# A nanobody at the strand surface of a bacterial YbhB/YbcL protein

The target is a bacterial Raf kinase inhibitor-like protein of the YbhB/YbcL family. The binding site lies mostly on its strands, with a few loop residues, and mixes nonpolar patches with polar and charged side chains.

Target sequence: MTEVLDFQSVPVNLGLAGDKPFAKPDEAECWRKDTVRFQSVDPFTVDFKNESPFATDPIEGAKTNGLYEAVVTVRPDAPDDDHHYPYTLTVGGHTVDPEIVVKKDPTQNGN

Starting nanobody (VHH): EVQLVESGGGLVQAGGSLRLSCVASGITVENGDFAWYRQPPGNERDWVATITRRSTIYADSVKGRFTVSRDNAKNTLYLQMNSLEPEDTATYYCWDIRRRIWGQGTLVTVSS

All structures and outcomes here are computed predictions, and none comes from an experiment. Residues are numbered sequentially along each chain, without an antibody numbering scheme, and belong to the binder unless marked as the target's. Each mutant is compared with the baseline, the best design so far.

## The edges of CDR3 and CDR1

The first substitution, I101→L in CDR3, leaves predicted affinity about the same. Isoleucine only grazes target N65, and leucine makes no lasting contact, so the branching here seems to matter little. Elsewhere, R54 gains a hydrogen bond to target Q8. The starting design remains the baseline.

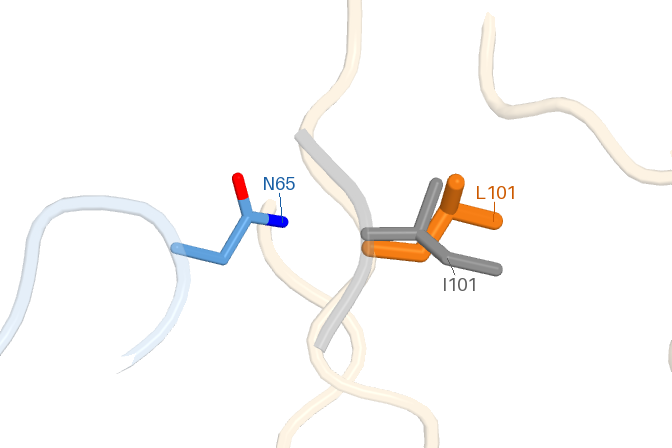
I101→L beside target N65, with the old side chain gray, the new one orange and the target blue. Dashes in these pictures mark polar contacts in a single prediction; the text goes by what most predictions agree on, which may be fewer bonds.

With E30→Q in CDR1, predicted binding is essentially unchanged. The substitution removes a negative charge, but neither side chain holds a contact with the target, which probably explains the indifference. E30 stays.

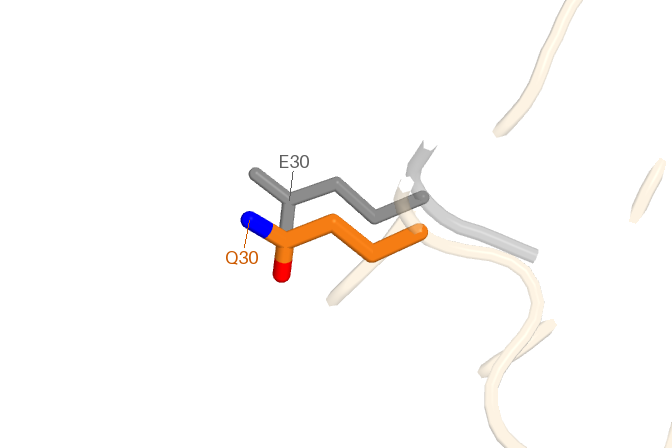
E30→Q, with no target residue near enough to draw.

## CDR2 at target P11 and N13

T50→V in CDR2 is predicted to bind far worse. Threonine rests against target P11 and hydrogen-bonds to target N13, whereas the mutant cannot be placed reliably on the target. Valine has nearly the same shape with a methyl replacing the hydroxyl, suggesting that the polar group matters. T50 is retained.

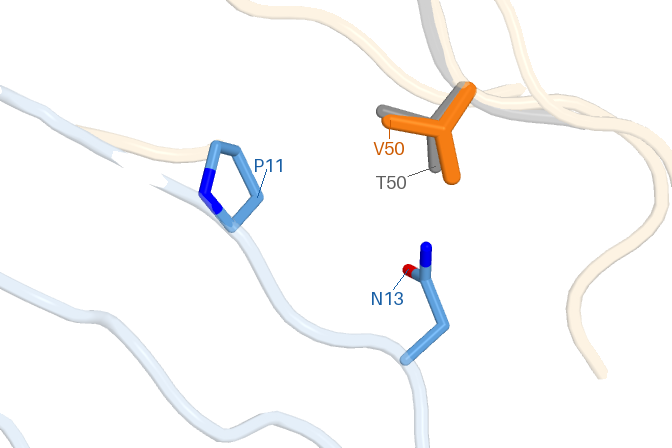
T50→V overlaid on the baseline pose, with target P11 and N13.

## The CDR3 arginines

The CDR3 mutant R98→K scores about level with the baseline. Arginine hydrogen-bonds to the backbone of target D6 and lies against target S9 and R37. The shorter lysine keeps only the contact with target R37, while R54 picks up one with target W31. Arginine's extra contacts appear dispensable, though the substitution is not adopted.

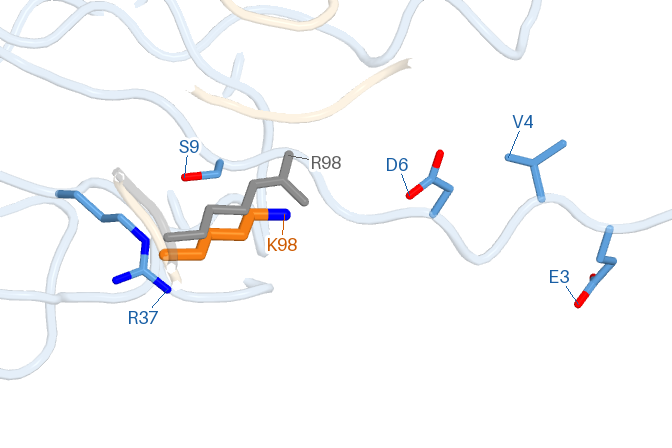
R98→K with target D6, S9 and R37.

Predicted affinity falls sharply with R100→V in the same loop. Arginine lies against target T64 and E69, forms a salt bridge with the latter, and hydrogen-bonds through its backbone to target N65, although it also sits near the positive target R37. The mutant yields no dependable bound structure. A short, branched, uncharged side chain presumably cannot replace that reach and charge, and R100 stays.

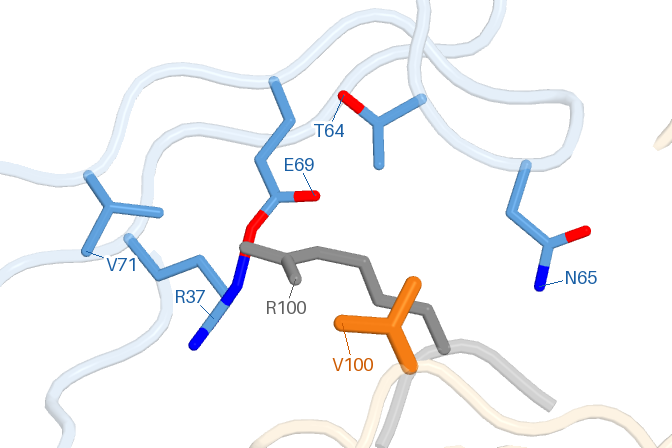
R100→V with target R37, T64, N65 and E69.

## CDR1 at target S9

D33→A in CDR1 makes predicted binding weaker. Aspartate hydrogen-bonds to target S9 and touches target P11, and alanine maintains neither contact. Elsewhere, R54 gains a hydrogen bond to target Q8, and E44 comes near the similarly charged target D42. The lost aspartate contacts are the simplest explanation, and the baseline stands.

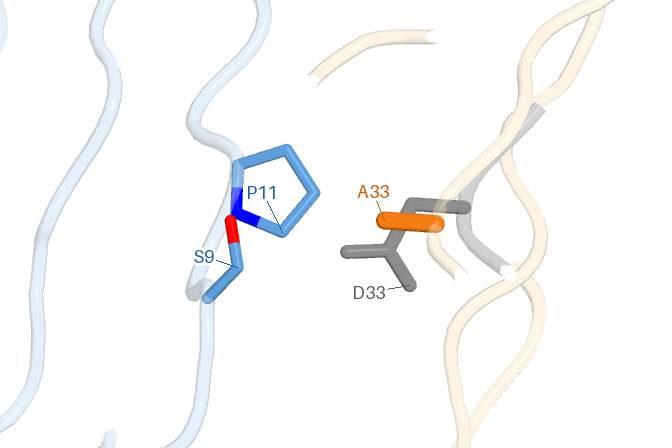
D33→A with target S9 and P11.

D33→S scores below the baseline as well and is set aside. Serine can form hydrogen bonds, yet it keeps no contact with target S9 or P11. Polarity alone seems insufficient without aspartate's length or charge.

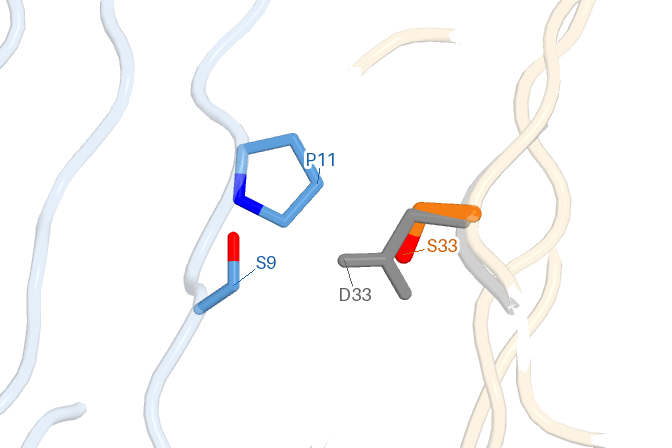
D33→S with target S9 and P11.

## CDR3 along target T64 to E69

For W95→Y in CDR3, predicted affinity rises. Tryptophan lies against target L67 and hydrogen-bonds to target Q39. Tyrosine keeps the nonpolar contact but loses the bond, and R100 stops packing against target E69 while keeping its salt bridge. The smaller ring may fit more easily, but these contacts do not explain the gain. This mutant becomes the baseline.

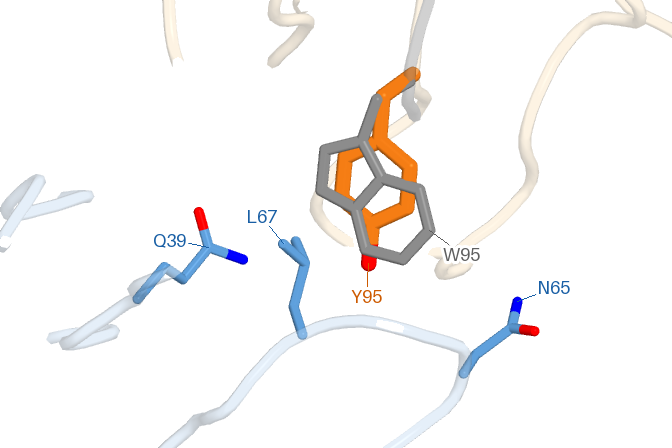
W95→Y with target Q39, N65 and L67.

On this background, R100→D has a strongly negative predicted effect and is dropped. No reliable complex emerges, so the new contacts are unknown. Aspartate would replace the salt bridge to target E69 with a pairing of negative charges, a plausible source of repulsion.

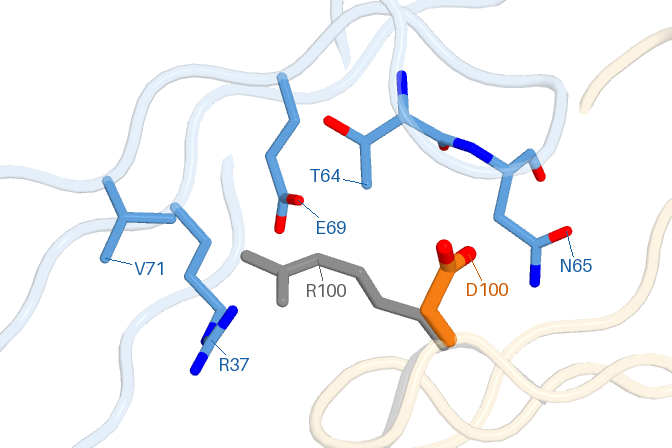
R100→D overlaid on the baseline pose, with target R37, T64, N65 and E69.

The R100→G mutant is predicted to bind worse, so arginine remains. Glycine merely brushes target N65, without the hydrogen bond, the contact with target T64 or the salt bridge to target E69. Those losses probably account for the decline, but not for its being milder than with valine.

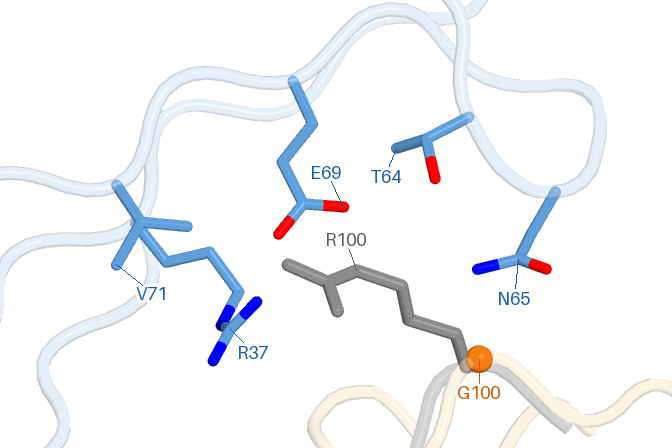
R100→G with target R37, T64, N65 and E69.

With R100→K, predicted binding is also weaker. Lysine preserves the packing, backbone hydrogen bond and salt bridge with target T64, N65 and E69, respectively, although I57 loses its contact with target P25. The local contacts give no clear reason; perhaps arginine's broad guanidinium group suits this surface better than a compact amine. R100 is kept.

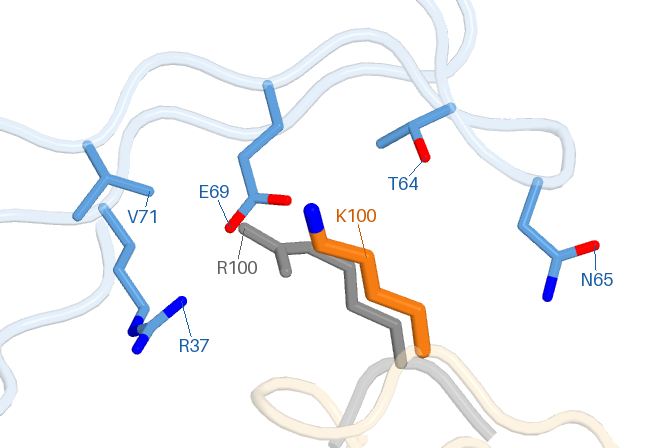
R100→K with target R37, T64, N65 and E69.

## CDR1 and CDR2 along target S9 to N13

T50→Y in CDR2 scores far below the baseline. Tyrosine keeps threonine's contacts with target P11 and N13, adds packing against the latter, and hydrogen-bonds to target Q39. Elsewhere, R53 bonds to the backbone of target D6, and Y95 and R100 gain contacts with target E69, but framework W47 loses its hydrogen bond to target N13. The bulky ring may disturb the surrounding fit despite the added contacts. Threonine stays.

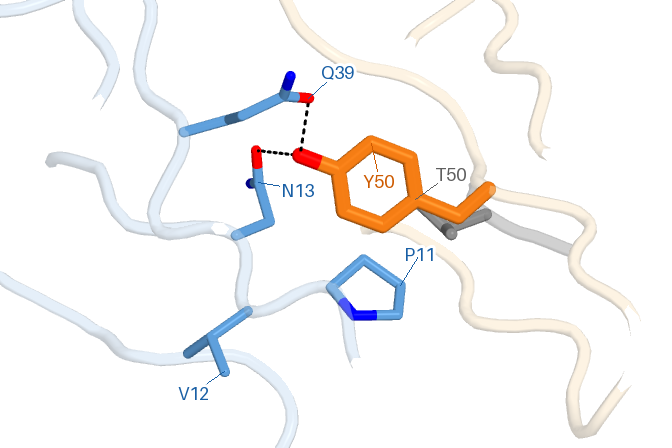
T50→Y with target P11, N13 and Q39.

When D33→S is made in CDR1 with Y95 present, predicted affinity again falls. In this baseline, aspartate's only steady contact is its hydrogen bond to target S9, which serine fails to keep. That points to the bond as a likely contribution of D33, which is retained.

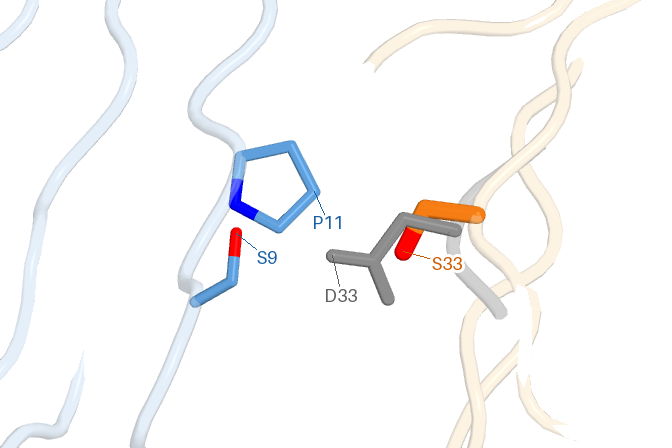
D33→S beside target S9 and P11.

T50→G gives much weaker predicted binding and is not carried forward. Glycine has no side chain to meet target P11 or N13, and the mutant's placement is uncertain. Taken with valine and tyrosine, this suggests that the position needs a side chain that is both compact and able to hydrogen-bond.

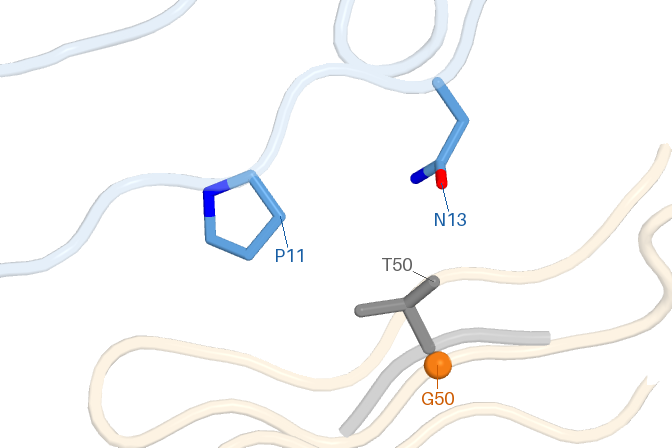
T50→G overlaid on the baseline pose, with target P11 and N13.

## Farther along CDR2

The I57→Y mutant is predicted to bind better. Isoleucine touches target K24 and P25, while tyrosine rests against the proline alone. Meanwhile, D33 regains contact with target P11 and T50 loses it. Aromatic rings often stack favorably on proline, which may explain the gain. Y57 joins Y95 in the baseline.

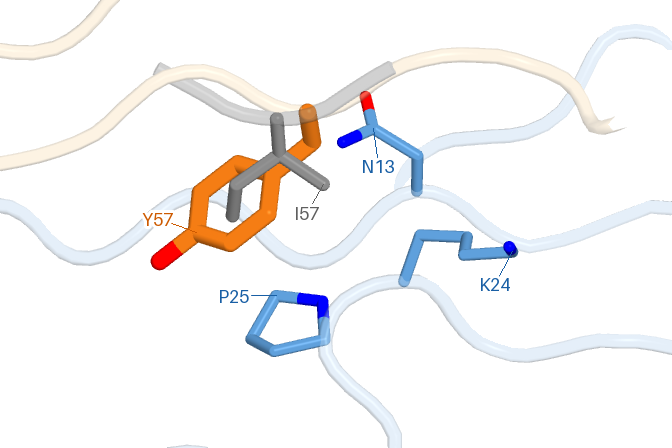
I57→Y with target N13, K24 and P25.

The predicted effect of R54→L in CDR2 is roughly neutral. R54 forms a salt bridge with target D34 in the starting design, but in this baseline it only skims target V10 and W31. Leucine makes similarly faint contact with target Q8. Neither seems to contribute much, and R54 stays.

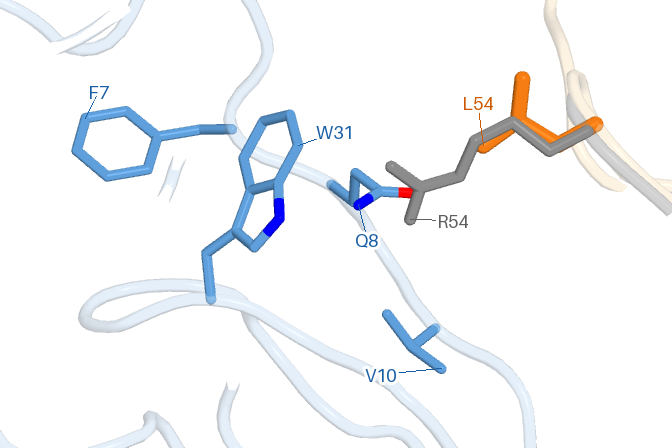
R54→L with target Q8, V10 and W31.

## The whole interface

The best design carries W95→Y and I57→Y. It is predicted to bind better than the starting nanobody, and its interface is modelled with confidence.

Final sequence: EVQLVESGGGLVQAGGSLRLSCVASGITVENGDFAWYRQPPGNERDWVATITRRSTYYADSVKGRFTVSRDNAKNTLYLQMNSLEPEDTATYYCYDIRRRIWGQGTLVTVSS

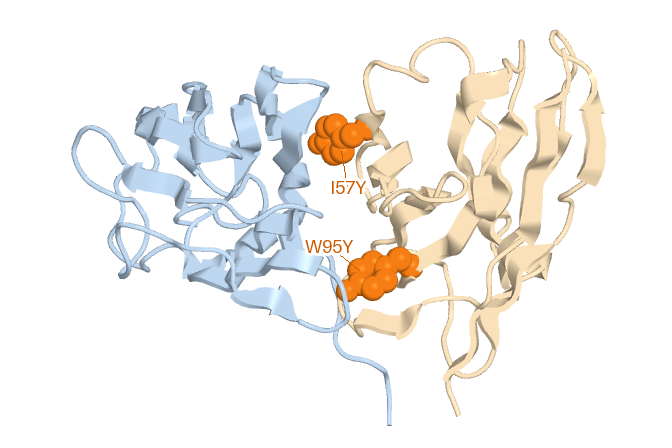
The final complex, with the target pale blue, the binder pale orange and the side chains from W95→Y and I57→Y as orange spheres.

The predictions favor three polar anchors: aspartate at binder position 33 for target S9, a compact hydroxyl-bearing threonine at 50 for target N13, and arginine at 100 for target T64, N65 and E69. They also favor tyrosine at 95 against target L67 and at 57 against target P25.

The framework contributes modelled contacts that no substitution tests. Aromatic Y37 and W102 meet target L67, W47 covers target N13, F22 and K24, and D60 pairs with target K24.

Binder positions 30, 54, 98 and 101 tolerate the substitutions tried, without predicted benefit. The predictions argue against shortening D33, removing the hydroxyl or adding a bulky ring at position 50, and replacing R100, even with the similarly charged lysine.